# Reshaping a minibinder for a cupin protein

A cysteine sat at the centre of this site, on a strand whose backbone was free to pair with a binder. It belonged to a cupin domain-containing protein from Synergistota, the target of a 63-residue minibinder. All structures and outcomes here were computed predictions, unverified by experiment.

Target sequence: MEQGIVVKNTAELEHSTVGDLCSLAEVLHPKNEKLPFCGFSLSHAEILPHGCTIPHRMMKSSEVYWVIEGSGTLFINGTPVALKKGIAVMVPPSAEQYAVNDSDKILEFLCIVSPPWDKSDEEII

Starting binder: GHHYRRFIYMSKEMRKAFKKLIKAFKKYQKAAKNGDPKDAKKYFKKSEKQHKKLVRLIRKALQ

Backbone model:
Amino acid sequence: MEQGIVVKNTAELEHSTVGDLCSLAEVLHPKNEKLPFCGFSLSHAEILPHGCTIPHRMMKSSEVYWVIEGSGTLFINGTPVALKKGIAVMVPPSAEQYAVNDSDKILEFLCIVSPPWDKSDEEII
Amino acid sequence: GHHYRRFIYMSKEMRKAFKKLIKAFKKYQKAAKNGDPKDAKKYFKKSEKQHKKLVRLIRKALQ
């Protein structure tokens, strides 16, 4: 029956809480789902009010942020890009990136990383 | 990206730098649209200064 069809409901996924300010779940990753043909990974993330990520880069992978709810700012090589519901932003490989939620609502977004996210590809700046 | 343990609460100082950065960047964009290269350069430099300060504050908070 499983012919590479994977169905996930983010409401049923375990999210890792990082401090009190964010949660993140890996929704689809080819290593977790035995999808050797899949050239990307998908995660779901939330940043609580007044939270931010730290500056980092993905050395080989590109990353798409796709905003589901809330507002914020994504910095790409120091350039602020406004985030709001429906905005999708492509971050090229090696670009410095971090997201800021300077609002009183949760910032919720999906991240699509291609090639699939790998810890060894990430550099903290 | 996926940064479990890489999220922080913004301090008052971080929020102040962020707000100054955004304000300067908006002024840069307006000056650039109006064809005012002197003001565009001035406000871009101001936004850059605040960006470097914000990144430094974030790194300090992680130590």

The binder laid a short strand along that cysteine, target C52. Its N-terminal loop reached toward target L24 and W117, while its two helices covered target F75, P80 and Y98.

1. The first candidate carried H3A, and the predicted outcome for binding was no change. In the binder's N-terminal loop, H3 had hydrogen-bonded to target H56 and E122, whereas alanine only grazed E122. Those bonds apparently contributed little, and the starting design stayed.

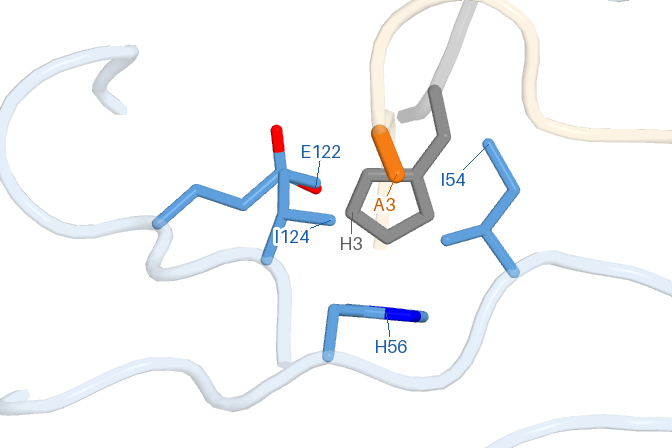
H3A beside target H56 and E122, with the old side chain gray, the new one orange and target residues blue. Each close-up shows one of several predicted models, with close polar atoms joined by dashes; the text goes by what most predictions agree on, which may be fewer bonds.

2. Predicted binding under H2V+L54M was preserved. Binder H2 had nestled against target L24, S43 and W117, hydrogen-bonding to S43, but valine merely brushed L24. On the binder's second helix, methionine made looser contact with target Y98 than leucine had. Neither swap was kept.

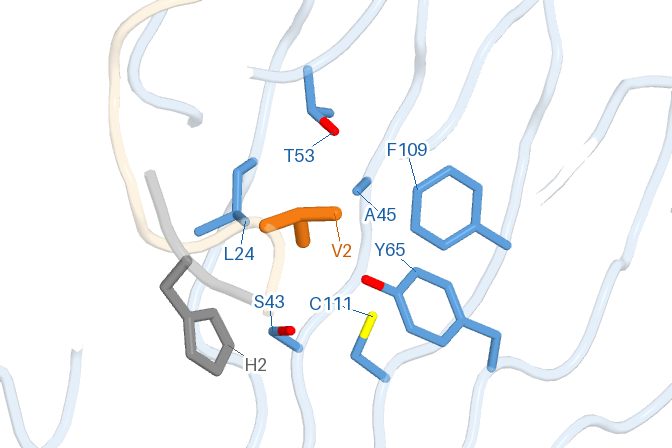
H2V near target L24, S43 and Y65.

3. Binding after H2W+I8M+H51K was reduced, by tentative prediction. The swaps altered the binder's loop at target L24, its strand at target C52 and its second helix at target Y98. The candidate could not be placed reliably on the target, so no new contacts explained the decline, and it was dropped.

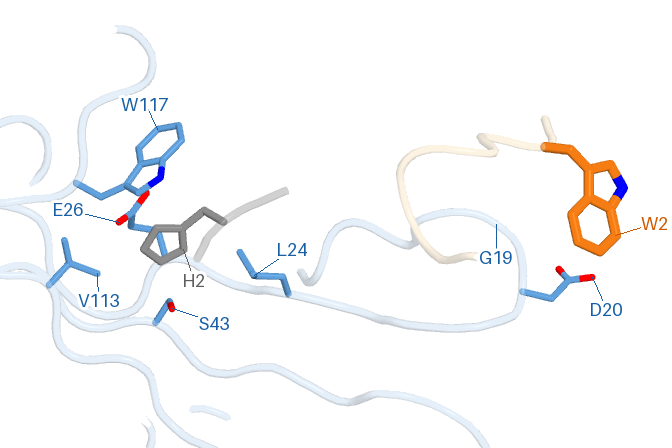
H2W laid onto the earlier design's pose, near target L24, S43 and W117.

4. Given F7Q, the binder was predicted to bind better. On its strand, F7 had rested against target V18, C22, I47 and T53. Glutamine still touched C22 and I47 and added hydrogen bonds to the backbone of target E46 and L48. Its amide probably satisfied polar groups that a phenyl ring could not. This became the best design so far.

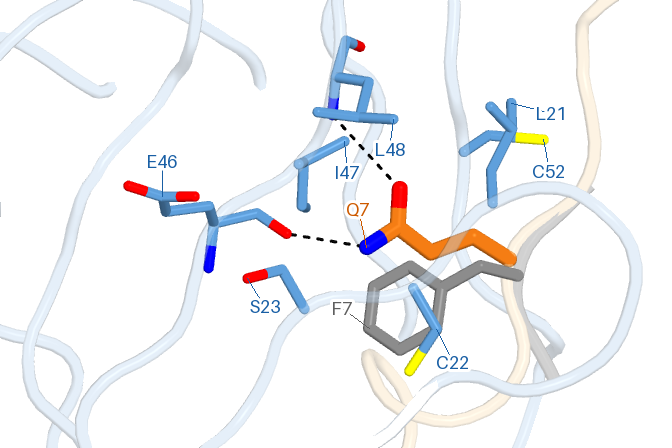
F7Q among target C22, E46, I47 and L48.

5. The next change was I8V+F25Y+K33A, and computed binding held level. Binder V8 kept the backbone hydrogen bond to target C52 but lost isoleucine's packing there. On the first helix, tyrosine covered target P80 as phenylalanine had, and position 33 had no lasting contact in either form. These swaps were left behind.

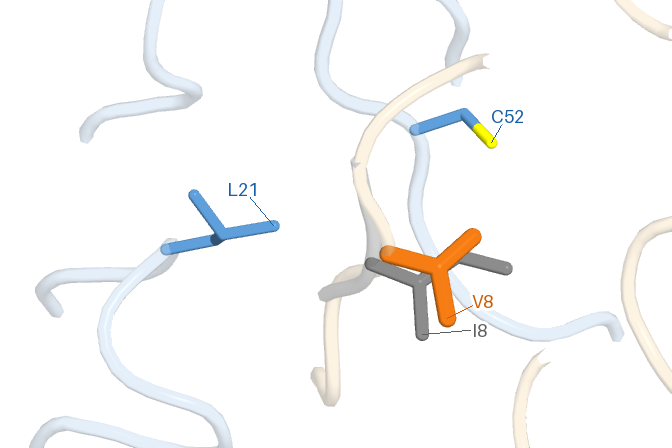
I8V beside target L21 and C52.

6. Modelled binding under I8L+R15A+L54F was impaired. Binder L8 preserved the contacts with target C52, and F54 reached target V100 as well as Y98. Alanine, however, erased the salt bridge from binder R15 to target D102. That was a plausible cost, though this discarded candidate did not isolate it.

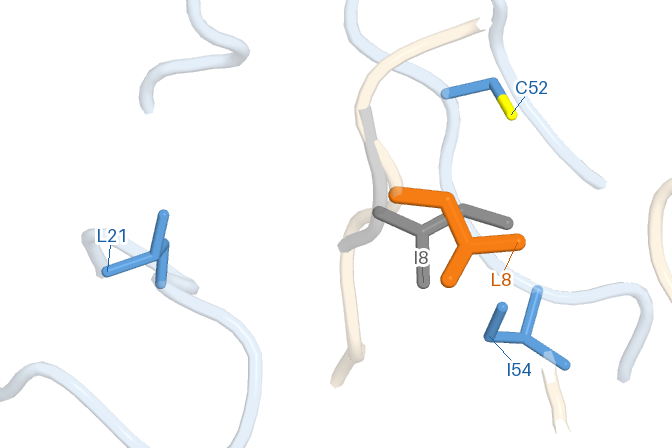
I8L near target L21, C52 and I54.

7. Binding after I8K+F25L+L62F was tentatively predicted to fall. Binder K8 traded packing on target C52 for a salt bridge with D20, L25 stayed on target P80, and F62 touched target T53 as well as I54. Binder I22 also lost target P80. The lost packing may have outweighed the new charge pair, and the F7Q design stood.

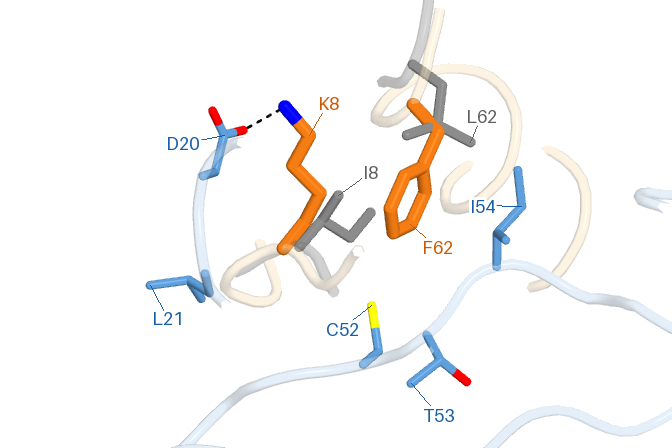
I8K and L62F near target D20, C52, T53 and I54.

8. Given Y4G+Y9R+H51D, the binder was expected to bind better. Binder Y4 had lain against target L24, A45, F109 and C111. Glycine instead made a backbone hydrogen bond to target E122, and binder R5 gained a salt bridge with target E63, perhaps because the loop could now rearrange. Binder R9 only skimmed target L21 and H50, where tyrosine had packed, while D51 retained the hydrogen bond to target Y98. All three swaps were carried forward, their separate shares unknown.

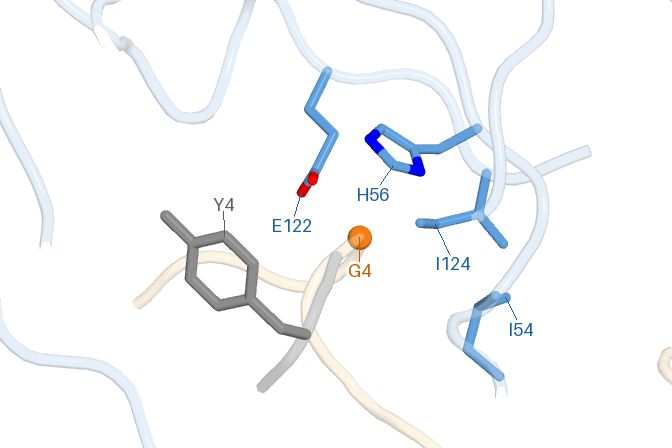
Y4G near target H56, E122 and I124, with the old binder laid onto the new pose.

9. The binder next received H3N+M10L, with no change in predicted binding. Like histidine, binder N3 touched target I124 and made a backbone hydrogen bond to E122. Just past the strand, L10 kept methionine's contacts with target H50, C52 and V100 and added D102. Neither swap was adopted.

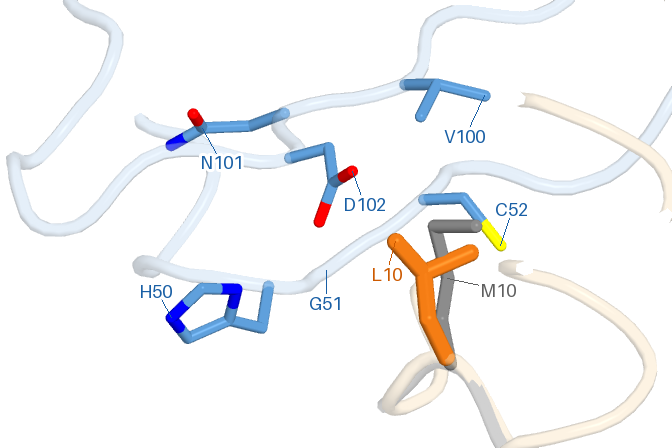
M10L among target H50, C52, V100 and D102.

10. Computed binding under R9L+R15K was preserved. Leucine settled against target L21, which binder R9 had only grazed, while K15 lay against target H50 and gave up arginine's salt bridge to D102. A gain may have offset a loss, or both may have mattered little. The arginines stayed.

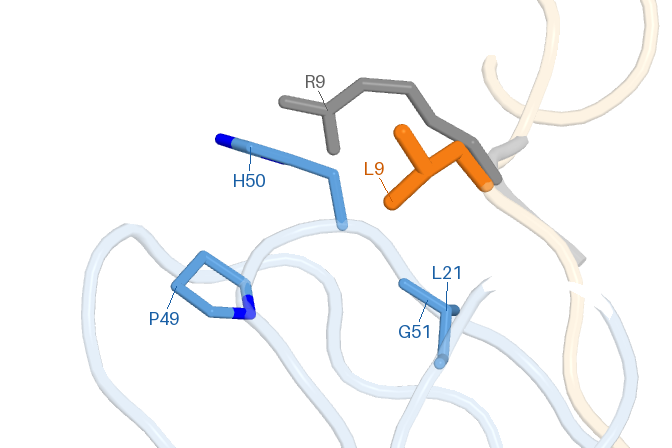
R9L beside target L21, P49 and H50.

11. Binding after F18Y was unchanged, by tentative prediction. On the binder's first helix, either ring covered target T73, F75, V100 and D102. Tyrosine added a hydrogen bond to T73, which perhaps only repaid the cost of taking its hydroxyl out of water. Phenylalanine remained.

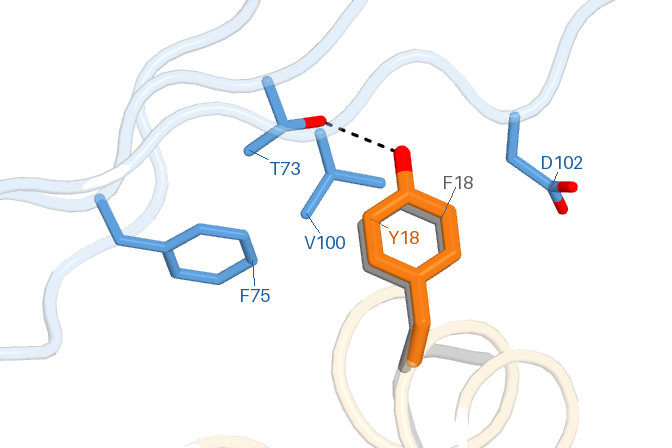
F18Y against target T73, F75, V100 and D102.

12. Given H2R, the binder was predicted to bind no differently. Arginine kept histidine's packing against target L24 and W117, replaced its hydrogen bond to E26 with a salt bridge, and bonded to S43. The richer contacts brought no evident benefit, and the swap was not kept.

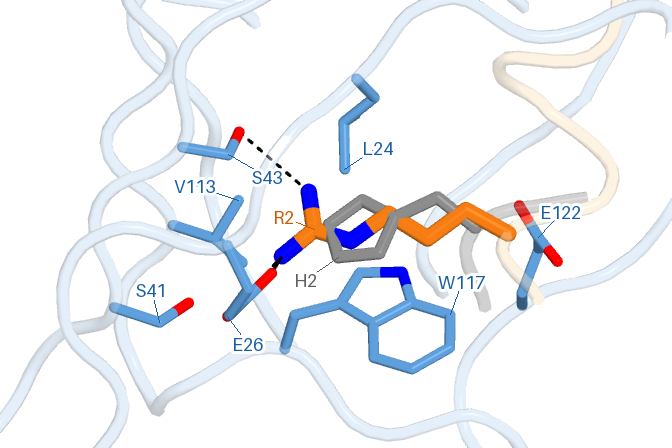
H2R near target L24, E26, S43 and W117.

13. M10L was then made alone, and the predicted outcome was a decline. Leucine again kept the backbone bond to target H50 and the packing on H50, C52 and V100, and added D102. Unbranched methionine may fit better, but the contacts explained neither the decline nor its absence alongside H3N. Binder M10 stayed.

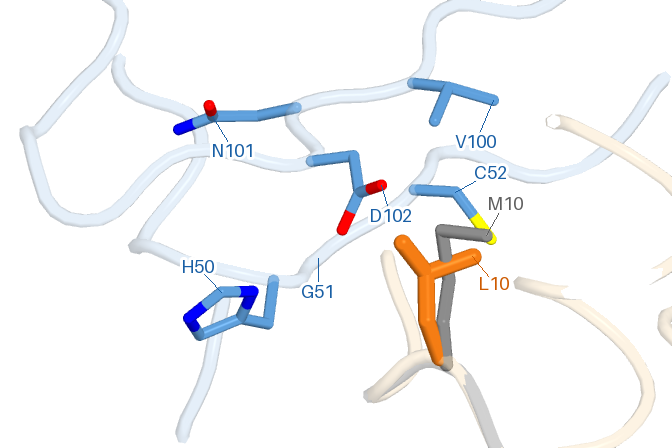
M10L beside target H50, C52 and V100.

14. Predicted binding under H2N+F25M+D51H was impaired. Binder N2 lost histidine's contacts with target L24, E26 and W117, and M25 held target P80 but not T79. The restored H51 hydrogen-bonded to target Y98 just as aspartate had. No one swap could be blamed, and all were dropped.

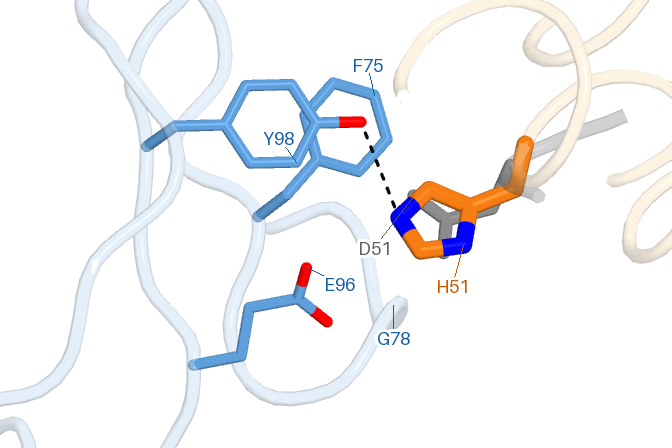
D51H near target F75, G78 and Y98.

15. Binding after G4Y+Q7N+I8N was tentatively predicted to fall sharply. Binder N7, one carbon shorter than glutamine, lost the bonds to target E46 and L48, while N8 kept only its backbone bond to target C52. Y4 scarcely reached target E122, and binder R5 and R6 lost their bonds to target E63 and I54, respectively. The loop and strand seemed to have loosened together, and the candidate was set aside.

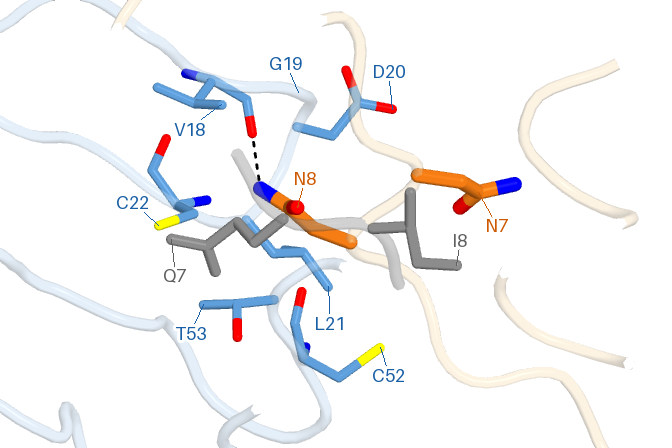
Q7N and I8N near target L21, C22 and C52, with the old binder laid onto the new pose.

16. Given Q7S+L21M+F25Y, the binder was expected to bind far worse. Serine bonded to the backbone of target V18, D20, L21 and C22 instead of E46 and L48. The first helix changed less: binder M21 kept target F75 and P80, and Y25 kept P80 but lost T79. Serine's short reach was the likeliest cause, though untested alone. Nothing was carried forward.

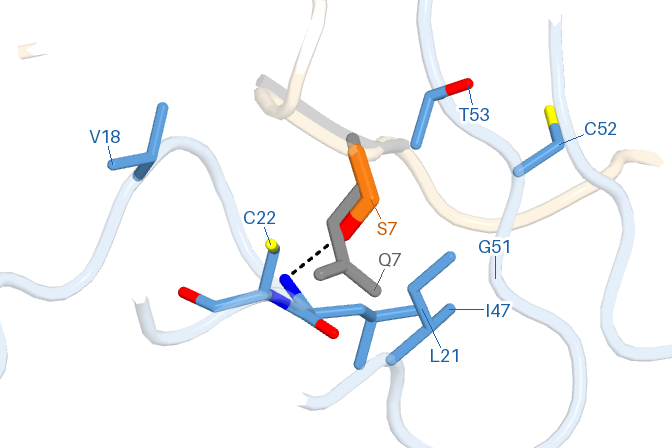
Q7S among target V18, L21, C22 and T53.

17. The next candidate carried M10L+R15L, and computed binding declined. Binder L10 made the same contacts as in its earlier appearances, while L15 put a nonpolar side chain against target D102 in place of a salt bridge. Because M10L alone had also fared worse, the cost of R15L was unclear. Both were dropped.

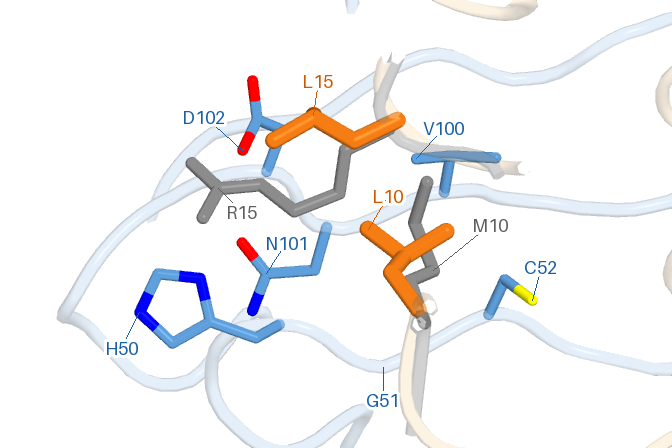
M10L and R15L near target H50, V100 and D102.

18. Modelled binding under Q7L+F18Y+F25V was severely impaired. Binder L7 packed in much the same place as glutamine, but its side chain could not hydrogen-bond to target E46 and L48. Y18 again bonded to target T73, and the smaller V25 lost target T79. Since F18Y alone had been neutral, suspicion fell on the other swaps, especially the lost amide. The best design so far stood.

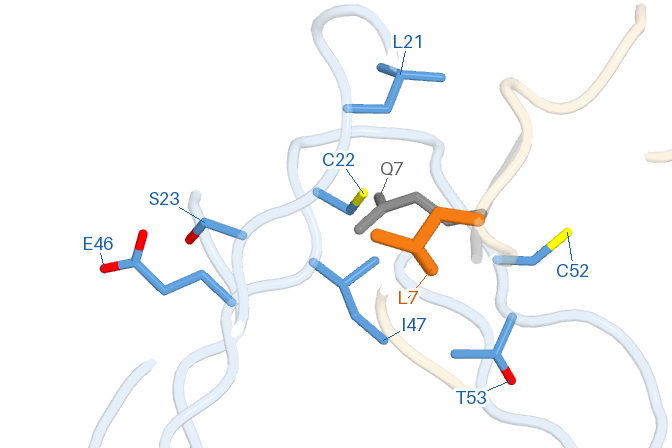
Q7L among target C22, E46, I47 and T53.

19. Binding after L21I+E48M was improved, by tentative prediction. On the binder's first helix, I21 kept target F75 but let go of P80. On the second, methionine lay against target G78, whereas glutamate had made no lasting contact. Binder R5 also gained a hydrogen bond to target Y65. Extra nonpolar cover at G78 may have helped, though neither swap was isolated. Both were kept.

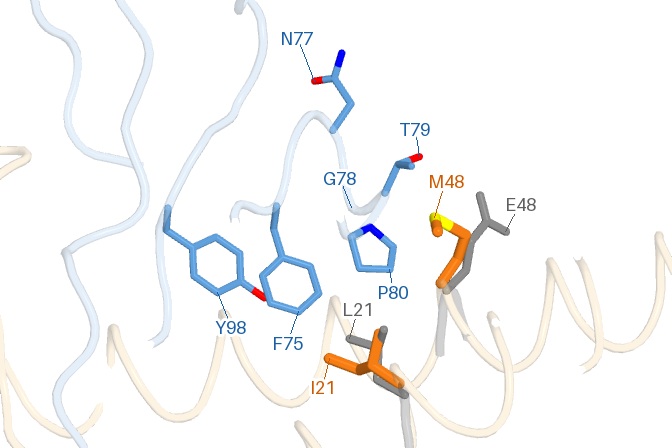
L21I and E48M near target F75, G78 and P80.

That candidate was the best overall. It carried Y4G+F7Q+Y9R+L21I+E48M+H51D, had a confidently modelled interface, and was predicted to bind far better than the start.

Final binder: GHHGRRQIRMSKEMRKAFKKIIKAFKKYQKAAKNGDPKDAKKYFKKSMKQDKKLVRLIRKALQ

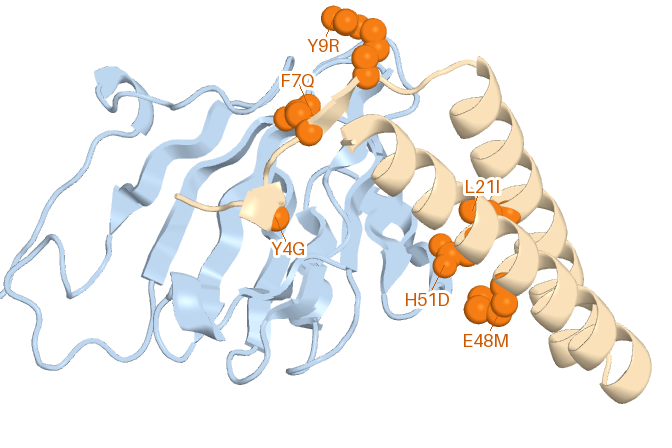
The final complex, with the target pale blue, the binder pale orange and side chains that differ from the start as orange spheres.

The predictions favored a binder whose backbone at positions 6, 8 and 10 paired with target I54, C52 and H50, respectively. The clearest side-chain preference was glutamine at binder position 7, long and polar enough to reach the backbone of target E46 and L48. Methionine was preferred to leucine at position 10. In the binder's loop, glycine at 4 accompanied a salt bridge from R5 to target E63, although it arrived with other swaps.

On the binder's helices, the favored design set nonpolar F18, I21, I22, F25 and M48 over the target surface around F75, G78 and P80, and L54, V55 and I58 against target Y98. Binder D51 hydrogen-bonded to that tyrosine, while R15 and K19 paired with target D102.

The main thing to avoid was replacing binder Q7: candidates with asparagine, serine or leucine there were all predicted to bind far worse, though each carried other swaps. Added polar contacts at binder positions 2 and 18 brought no predicted gain, so an extra hydrogen bond was not by itself a reason to keep a swap.